# Mutations in a minibinder for an archaeal ASCH domain-containing protein

The target is an ASCH domain-containing protein from Candidatus Bathyarchaeota archaeon.

Target sequence: MKTLVFSKEYKNKILSGKKTSTLRLKTLLKKGDLVNIIVGGEKIGVAKIIQVKKVTLKELSTSEVIKDGFKSKKQLLKALRKHYPSANLTEQTTLYLITFLLQ

Starting binder sequence: MEIKEMTEEEVEKIIKEKGKENKEELEKYLKLFEKQPDLELDGARLLILYKENGVNYLASFDPKTPKEFLEIIKEYKEKYGDVEIFSSAI

Co-folded model of the target and the binder:
């Protein structure tokens, strides 16, 4: 069983349903996978992968940004740059939008 | 693996942004990883800030297992001594 890992700051949003997706430059996850969810070094449960969608940063909708747990694309981009500090992220950068449902 | 040469301003910024809270969170991950070395990880980025010949570098990794995560840390500590280690997961 694969394991999705998140920083501690996202724990409340994940548990409350305010964060139901994540953006990754690379993933081996597929729709239908069951995954462990670890947040801040603690296992909080199991989730099912509902969707894995290839997107560009430009194409992210307001709805997708909010479901990822951010108030704006600007806030999301700041978090992504912090997460990928060596990557040259632009609006044309492709990522995988991974939607998950806590079980 | 990605390696980026870092300016002093960039070093100050990453240390400030990832500070004390990241160190405490990293310790929790390390404890978990020692107990479960064969987990298949997605999104557990490992960042190592080190200095070589007076130049700062940031090495970034996407370890696939806790075992790999721990081995990379050991290798960089052995080679470079005091390094700054950060985890990141979005």
């Amino acid at each position: 069983m694969k394991t999705l890992v998140f920083s501690k700051e996202y724990k409340n949003k994940i548990l409350s349903g305010k964060k139901t997706s994540t953006l990754r430059l690379k993933t081996l996850l597929k729709k239908g996978d069951l995954v462990n969810i670890i947040v801040g070094g603690e296992k909080i449960g199991v989730a099912k992968i509902i969707q894995v969608k290839k997107v560009t940063l430009k194409e992210l909708s307001t709805s997708e940004v909010i479901k990822d747990g951010f108030k704006s694309k600007k806030q999301l981009l700041k978090a992504l740059r912090k997460h990928y500090p060596s990557a040259n992220l632009t609006e044309q950068t492709t990522l995988y939008l991974i939607t998950f449902l806590l079980q | 693996m990605e390696i980026k040469e870092m300016t002093e301003e960039e070093v100050e910024k990453i240390i400030k942004e990832k500070g004390k809270e990241n160190k405490e969170e990293l310790e929790k991950y390390l404890k978990l990883f020692e107990k479960q070395p064969d987990l298949e990880l997605d999104g557990a980025r490992l960042l190592i800030l080190y200095k070589e010949n007076g130049v700062n570098y940031l090495a970034s990794f996407d370890p696939k297992t806790p075992k790999e995560f721990l081995e990379i840390i050991k290798e960089y500590k052995e080679k470079y001594g005091d390094v700054e280690i950060f985890s990141s997961a979005i």

All structures and binding outcomes here are computed predictions, not laboratory measurements.

## Glu25Pro and Leu41Ala

What do Glu25Pro and Leu41Ala do to the starting design, the first reference?

The variant ranks lower. In the binder's second helix, Glu25 hydrogen bonds to the backbone of target Lys8 and lies against Ser7, and proline does neither. Alanine at loop position 41 only grazes target Thr3, where leucine packs. Either loss could matter, as could proline's tendency to disturb helices.

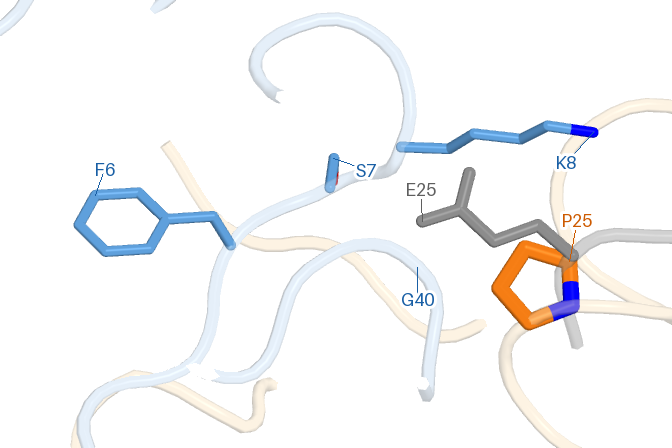
Glu25Pro near target Ser7, Lys8 and Gly40, with the old side chain gray, the new one orange and target residues blue. Throughout, dashed lines are the polar contacts of just the one model drawn; the text goes by what most predictions agree on, which may be fewer bonds.

## Lys18Arg and Leu32Ile

How do Lys18Arg and Leu32Ile compare with the reference?

They rank about level with it. Both helix mutations preserve the chemistry: arginine still hydrogen bonds to the backbone of target Lys82, and isoleucine still meets target Ile38 while also reaching Gly41.

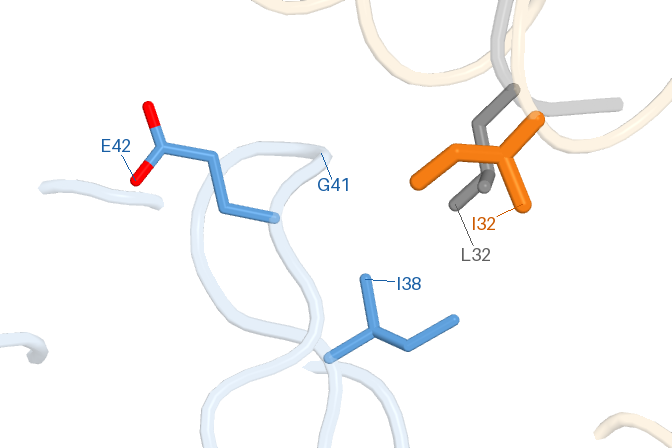
Leu32Ile beside target Ile38, Gly41 and Glu42.

## Tyr29Asn and Ile90Phe

What happens with Tyr29Asn and Ile90Phe?

Predicted binding is essentially unchanged. Asparagine gives up the helical tyrosine's packing on target Val5, Ile38, Gly40 and Gly41, along with its hydrogen bonds. At the binder's C-terminus, phenylalanine keeps isoleucine's contacts with target Phe70, Ala79, Leu80 and His83, trading Tyr10 for Leu23 and Leu76. This largely hydrophobic pocket seems to accept either residue, though the mutations could offset each other.

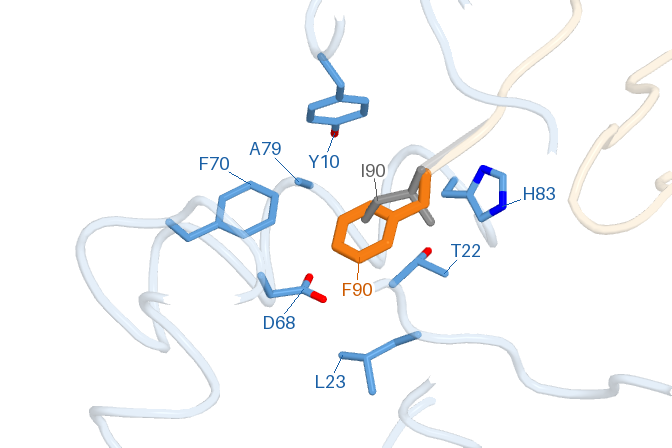
Ile90Phe among target Tyr10, Leu23, Phe70, Ala79 and His83.

## Ala89Met

Does Ala89Met change the ranking?

Not appreciably. Like alanine, methionine in the binder's tail rests on target Val5 and Phe6 and hydrogen bonds to Ser7 through its backbone. The longer side chain finds no new partner.

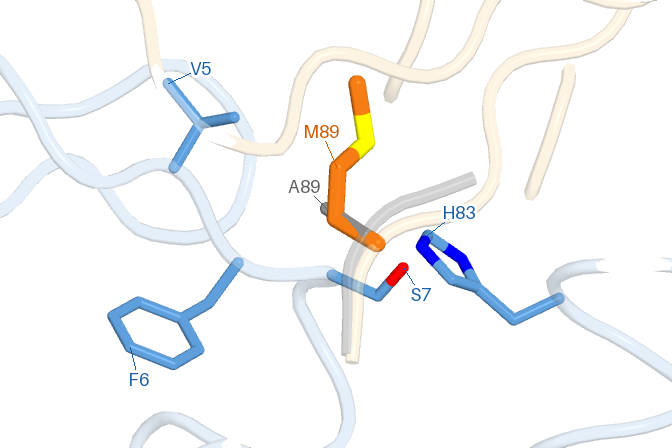
Ala89Met near target Val5, Phe6 and Ser7.

## Lys4Asp and Tyr29His

Where do Lys4Asp and Tyr29His leave the design?

It ranks much as before. Aspartate on the binder's first strand adds a hydrogen bond to target Ser86. Histidine loses tyrosine's contact with target Val5 and Ile38 but stays against Gly40 and Gly41. Again, the tyrosine appears replaceable.

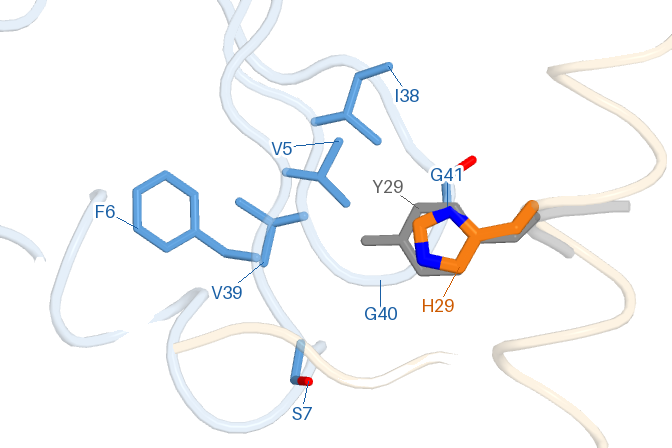
Tyr29His near target Val5, Ile38, Gly40 and Gly41.

## Glu25Gln and Leu39Ser

What is the effect of Glu25Gln with Leu39Ser?

The ranking barely moves. Glutamine retains the hydrogen bond to the backbone of target Lys8, suggesting that position 25 can do without its charge. Loop position 39 only brushes the target, whether it is leucine or serine.

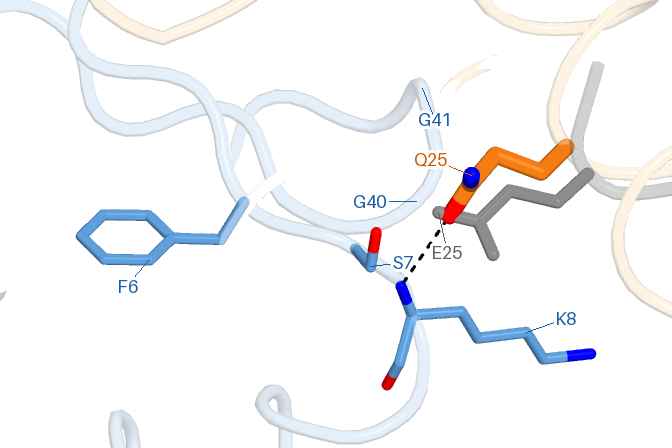
Glu25Gln beside target Ser7, Lys8 and Gly40.

## Asp42Arg and Arg45Met

How does the binder fare with Asp42Arg and Arg45Met?

It is a poorer predicted binder. Asp42, in a loop, forms a salt bridge with target Arg24 and a hydrogen bond to Thr27. Arginine loses both and brings a positive charge close to target Lys2. On the binder's second strand, methionine still touches target Tyr84 but cannot reproduce Arg45's hydrogen bond to the His83 backbone. Charge repulsion and lost polar contacts are both plausible causes.

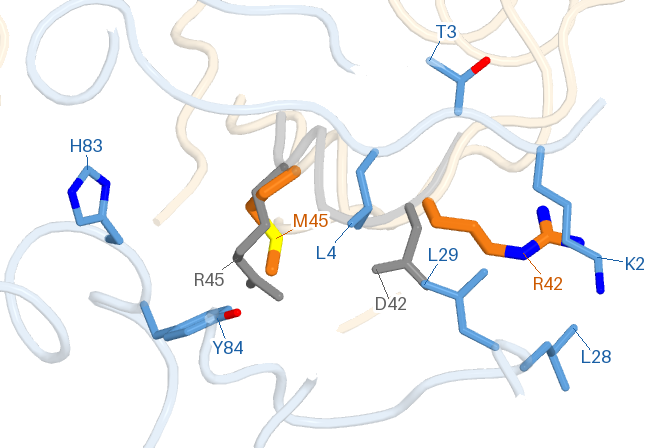
Asp42Arg and Arg45Met, with target Lys2, Thr3, Leu29, His83 and Tyr84.

## Glu40Pro

What does Glu40Pro do on its own?

It leaves predicted binding about the same. Proline in this binder loop still lies against target Lys2 and keeps the backbone hydrogen bond with Thr3, which suggests the main chain matters more here than the side chain.

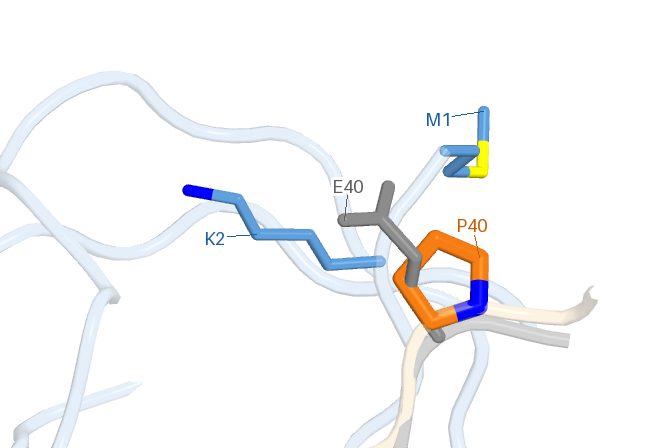
Glu40Pro next to target Met1 and Lys2.

## Lys18Val

How does Lys18Val rank?

It ranks about even with the reference. Valine cannot hydrogen bond to the backbone of target Lys82, while binder Ile14 gains contact with target Pro85. With lysine, arginine and valine all tolerated, that bond looks dispensable.

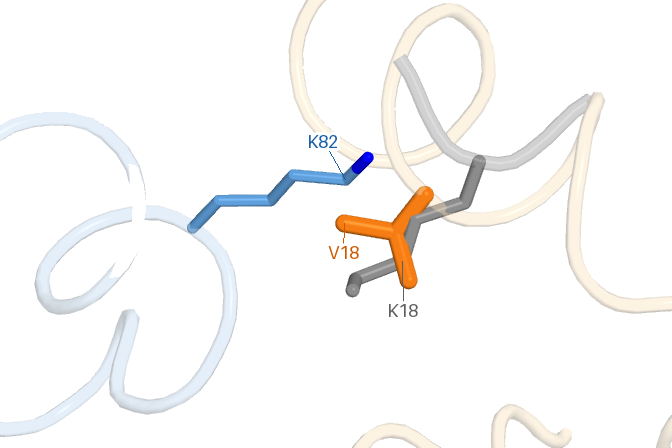
Lys18Val near target Lys82.

## Ala89Gly

What comes of Ala89Gly?

This mutation is predicted to strengthen binding, and the variant becomes the reference. Glycine gives up packing on target Val5 and Phe6 but keeps the backbone hydrogen bonds to Ser7. The contacts alone do not explain the gain. Glycine may let the tail adopt a shape less accessible to alanine or methionine.

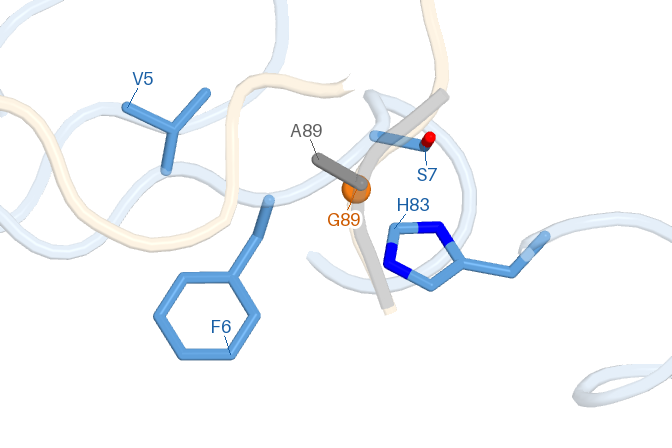
Ala89Gly near target Val5, Phe6 and Ser7.

## Glu2Tyr and Arg45Phe

With Gly89 in place, what do Glu2Tyr and Arg45Phe do?

Together they rank worse. Tyrosine on the first strand only skims target Ser86, where glutamate packs. Phenylalanine keeps contact with target Tyr84 but loses arginine's packing and hydrogen bond at His83. The resemblance to Arg45Met suggests that hydrophobic bulk is no substitute for that bond, although neither mutation is tested alone.

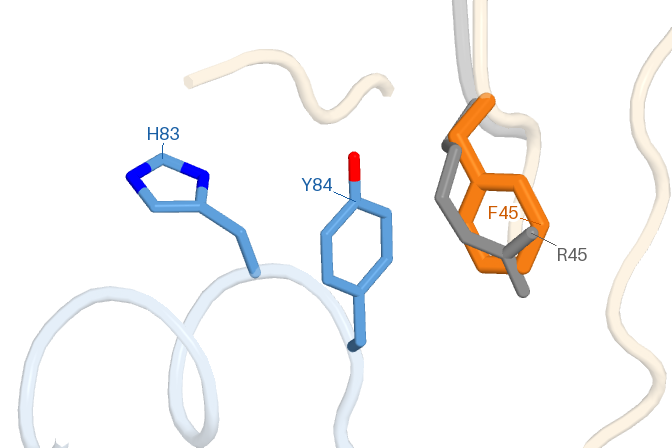
Arg45Phe beside target His83 and Tyr84.

## Met6Leu and Glu21Asp

How do Met6Leu and Glu21Asp affect predicted binding?

It is stronger, and both mutations join the reference. Loop position 6 has no lasting target contact with either residue. In the second helix, Glu21 sits near the similarly charged target Glu9, whereas the shorter aspartate just grazes Lys8. Reduced repulsion may help, as may added packing by binder Lys28 and Asp42, but the credit cannot be divided.

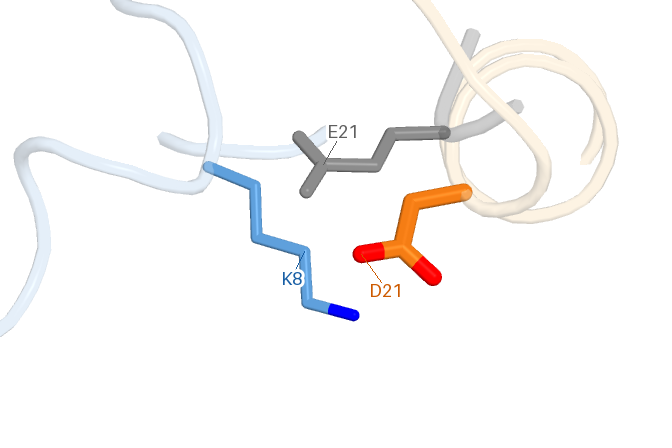
Glu21Asp near target Lys8.

## Phe33His and Asp42Val

What follows from Phe33His and Asp42Val?

The variant ranks far lower. In the current reference, Asp42 hydrogen bonds to target Thr27 and the Leu28 backbone and packs against Thr27 and Leu29. Nonpolar valine loses all of these, though its backbone still pairs with Thr3. Phe33, in the second helix, has only a faint contact with target Ile38 to lose. Asp42Val is thus the likelier cause, but histidine could also unsettle the binder's fold.

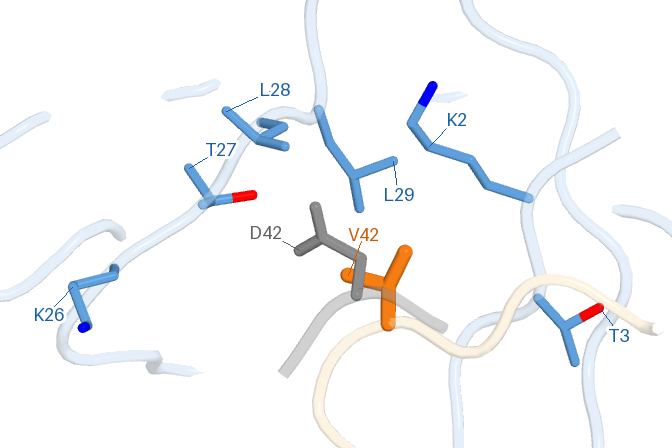
Asp42Val near target Lys2, Thr3, Thr27, Leu28 and Leu29.

## Lys28Gln and Asp42Asn

What about Lys28Gln combined with Asp42Asn?

Predicted binding is weaker. Glutamine removes the salt bridge between helical Lys28 and target Glu42. Asparagine, though close to aspartate in shape, bonds to the backbone of target Thr3 instead of Thr27 and Leu28. Each mutation removes a charge suited to its surroundings, so either could be responsible.

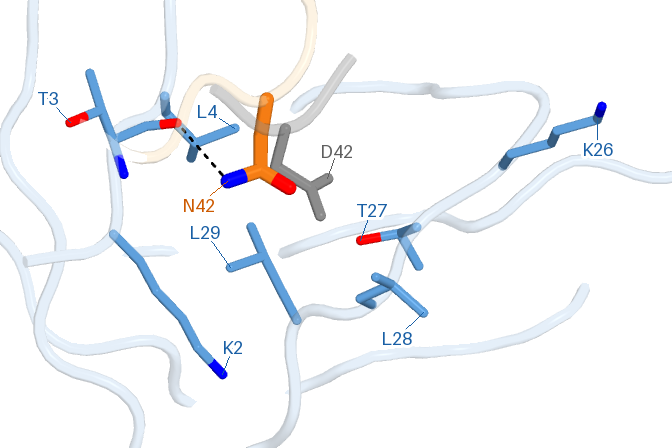
Asp42Asn near target Thr3, Leu4, Thr27, Leu28 and Leu29.

## Glu40Tyr and Leu47Ala

How does a variant with Glu40Tyr and Leu47Ala rank?

It ranks much worse. Tyrosine gains contact with target Leu28 but forfeits the salt bridge that Glu40 makes with Lys2 in this reference. Alanine on the second strand no longer reaches target Pro85, and binder Arg45 loses its hydrogen bond to target His83. Since Glu40Pro is tolerated in the starting design, Leu47Ala is the stronger suspect, though tyrosine's bulk may contribute.

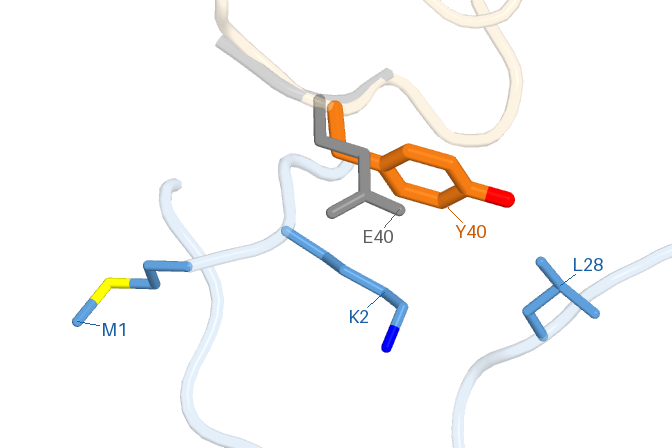
Glu40Tyr beside target Met1, Lys2 and Leu28.

## Tyr29Ser and Ser87Val

What results from Tyr29Ser and Ser87Val?

The variant is a better predicted binder, and both mutations are kept. Serine sheds the tyrosine's packing and hydrogen bonds, only brushing target Gly40 and Gly41. Valine on the binder's fourth strand lightly touches target Val5 and Ser7, where Ser87 has no steady contact. Binder Glu17 also gains a salt bridge with target Lys82. Valine's preference for strands may help, but the contacts offer no clear explanation.

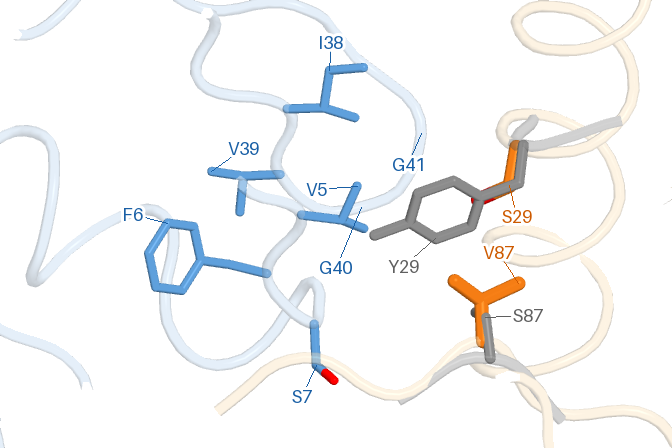
Tyr29Ser and Ser87Val near target Val5, Ser7, Ile38, Gly40 and Gly41.

## What the target wants from a binder

The best design carries Met6Leu, Glu21Asp, Tyr29Ser, Ser87Val and Ala89Gly. It ranks far higher than the start, with a confidently predicted interface.

Final binder sequence: MEIKELTEEEVEKIIKEKGKDNKEELEKSLKLFEKQPDLELDGARLLILYKENGVNYLASFDPKTPKEFLEIIKEYKEKYGDVEIFVSGI

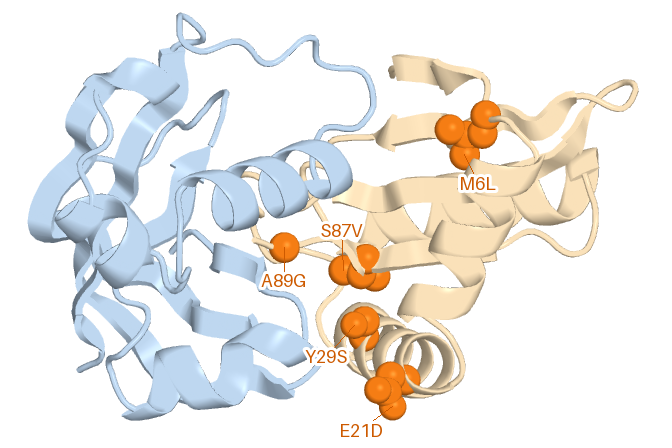
The final complex, with the target pale blue, the binder pale orange and side chains that differ from the start as orange spheres.

The predictions favor a binder anchored by its tail and by the loop around position 42. In the tail, glycine suits position 89, where the backbone bonds to target Ser7, and a large hydrophobic residue at 90 sits against target Phe70, Ala79, Leu80 and His83. In the loop, they favor backbone pairing with target Thr3 and an aspartate at 42 that bonds to Thr27 and Leu28.

Around these anchors, they favor arginine at 45 for the backbone of target His83, leucine at 47 against Pro85, a hydrogen-bonding side chain at 25 for the Lys8 backbone, and lysine at 28 opposite Glu42. Position 18 is permissive, and position 29 can be small.

The changes to avoid are replacing Asp42, putting a hydrophobic residue at 45, shrinking Leu47, neutralizing Lys28 and placing proline at 25. Each comes from a paired mutation, so its individual predicted cost remains uncertain.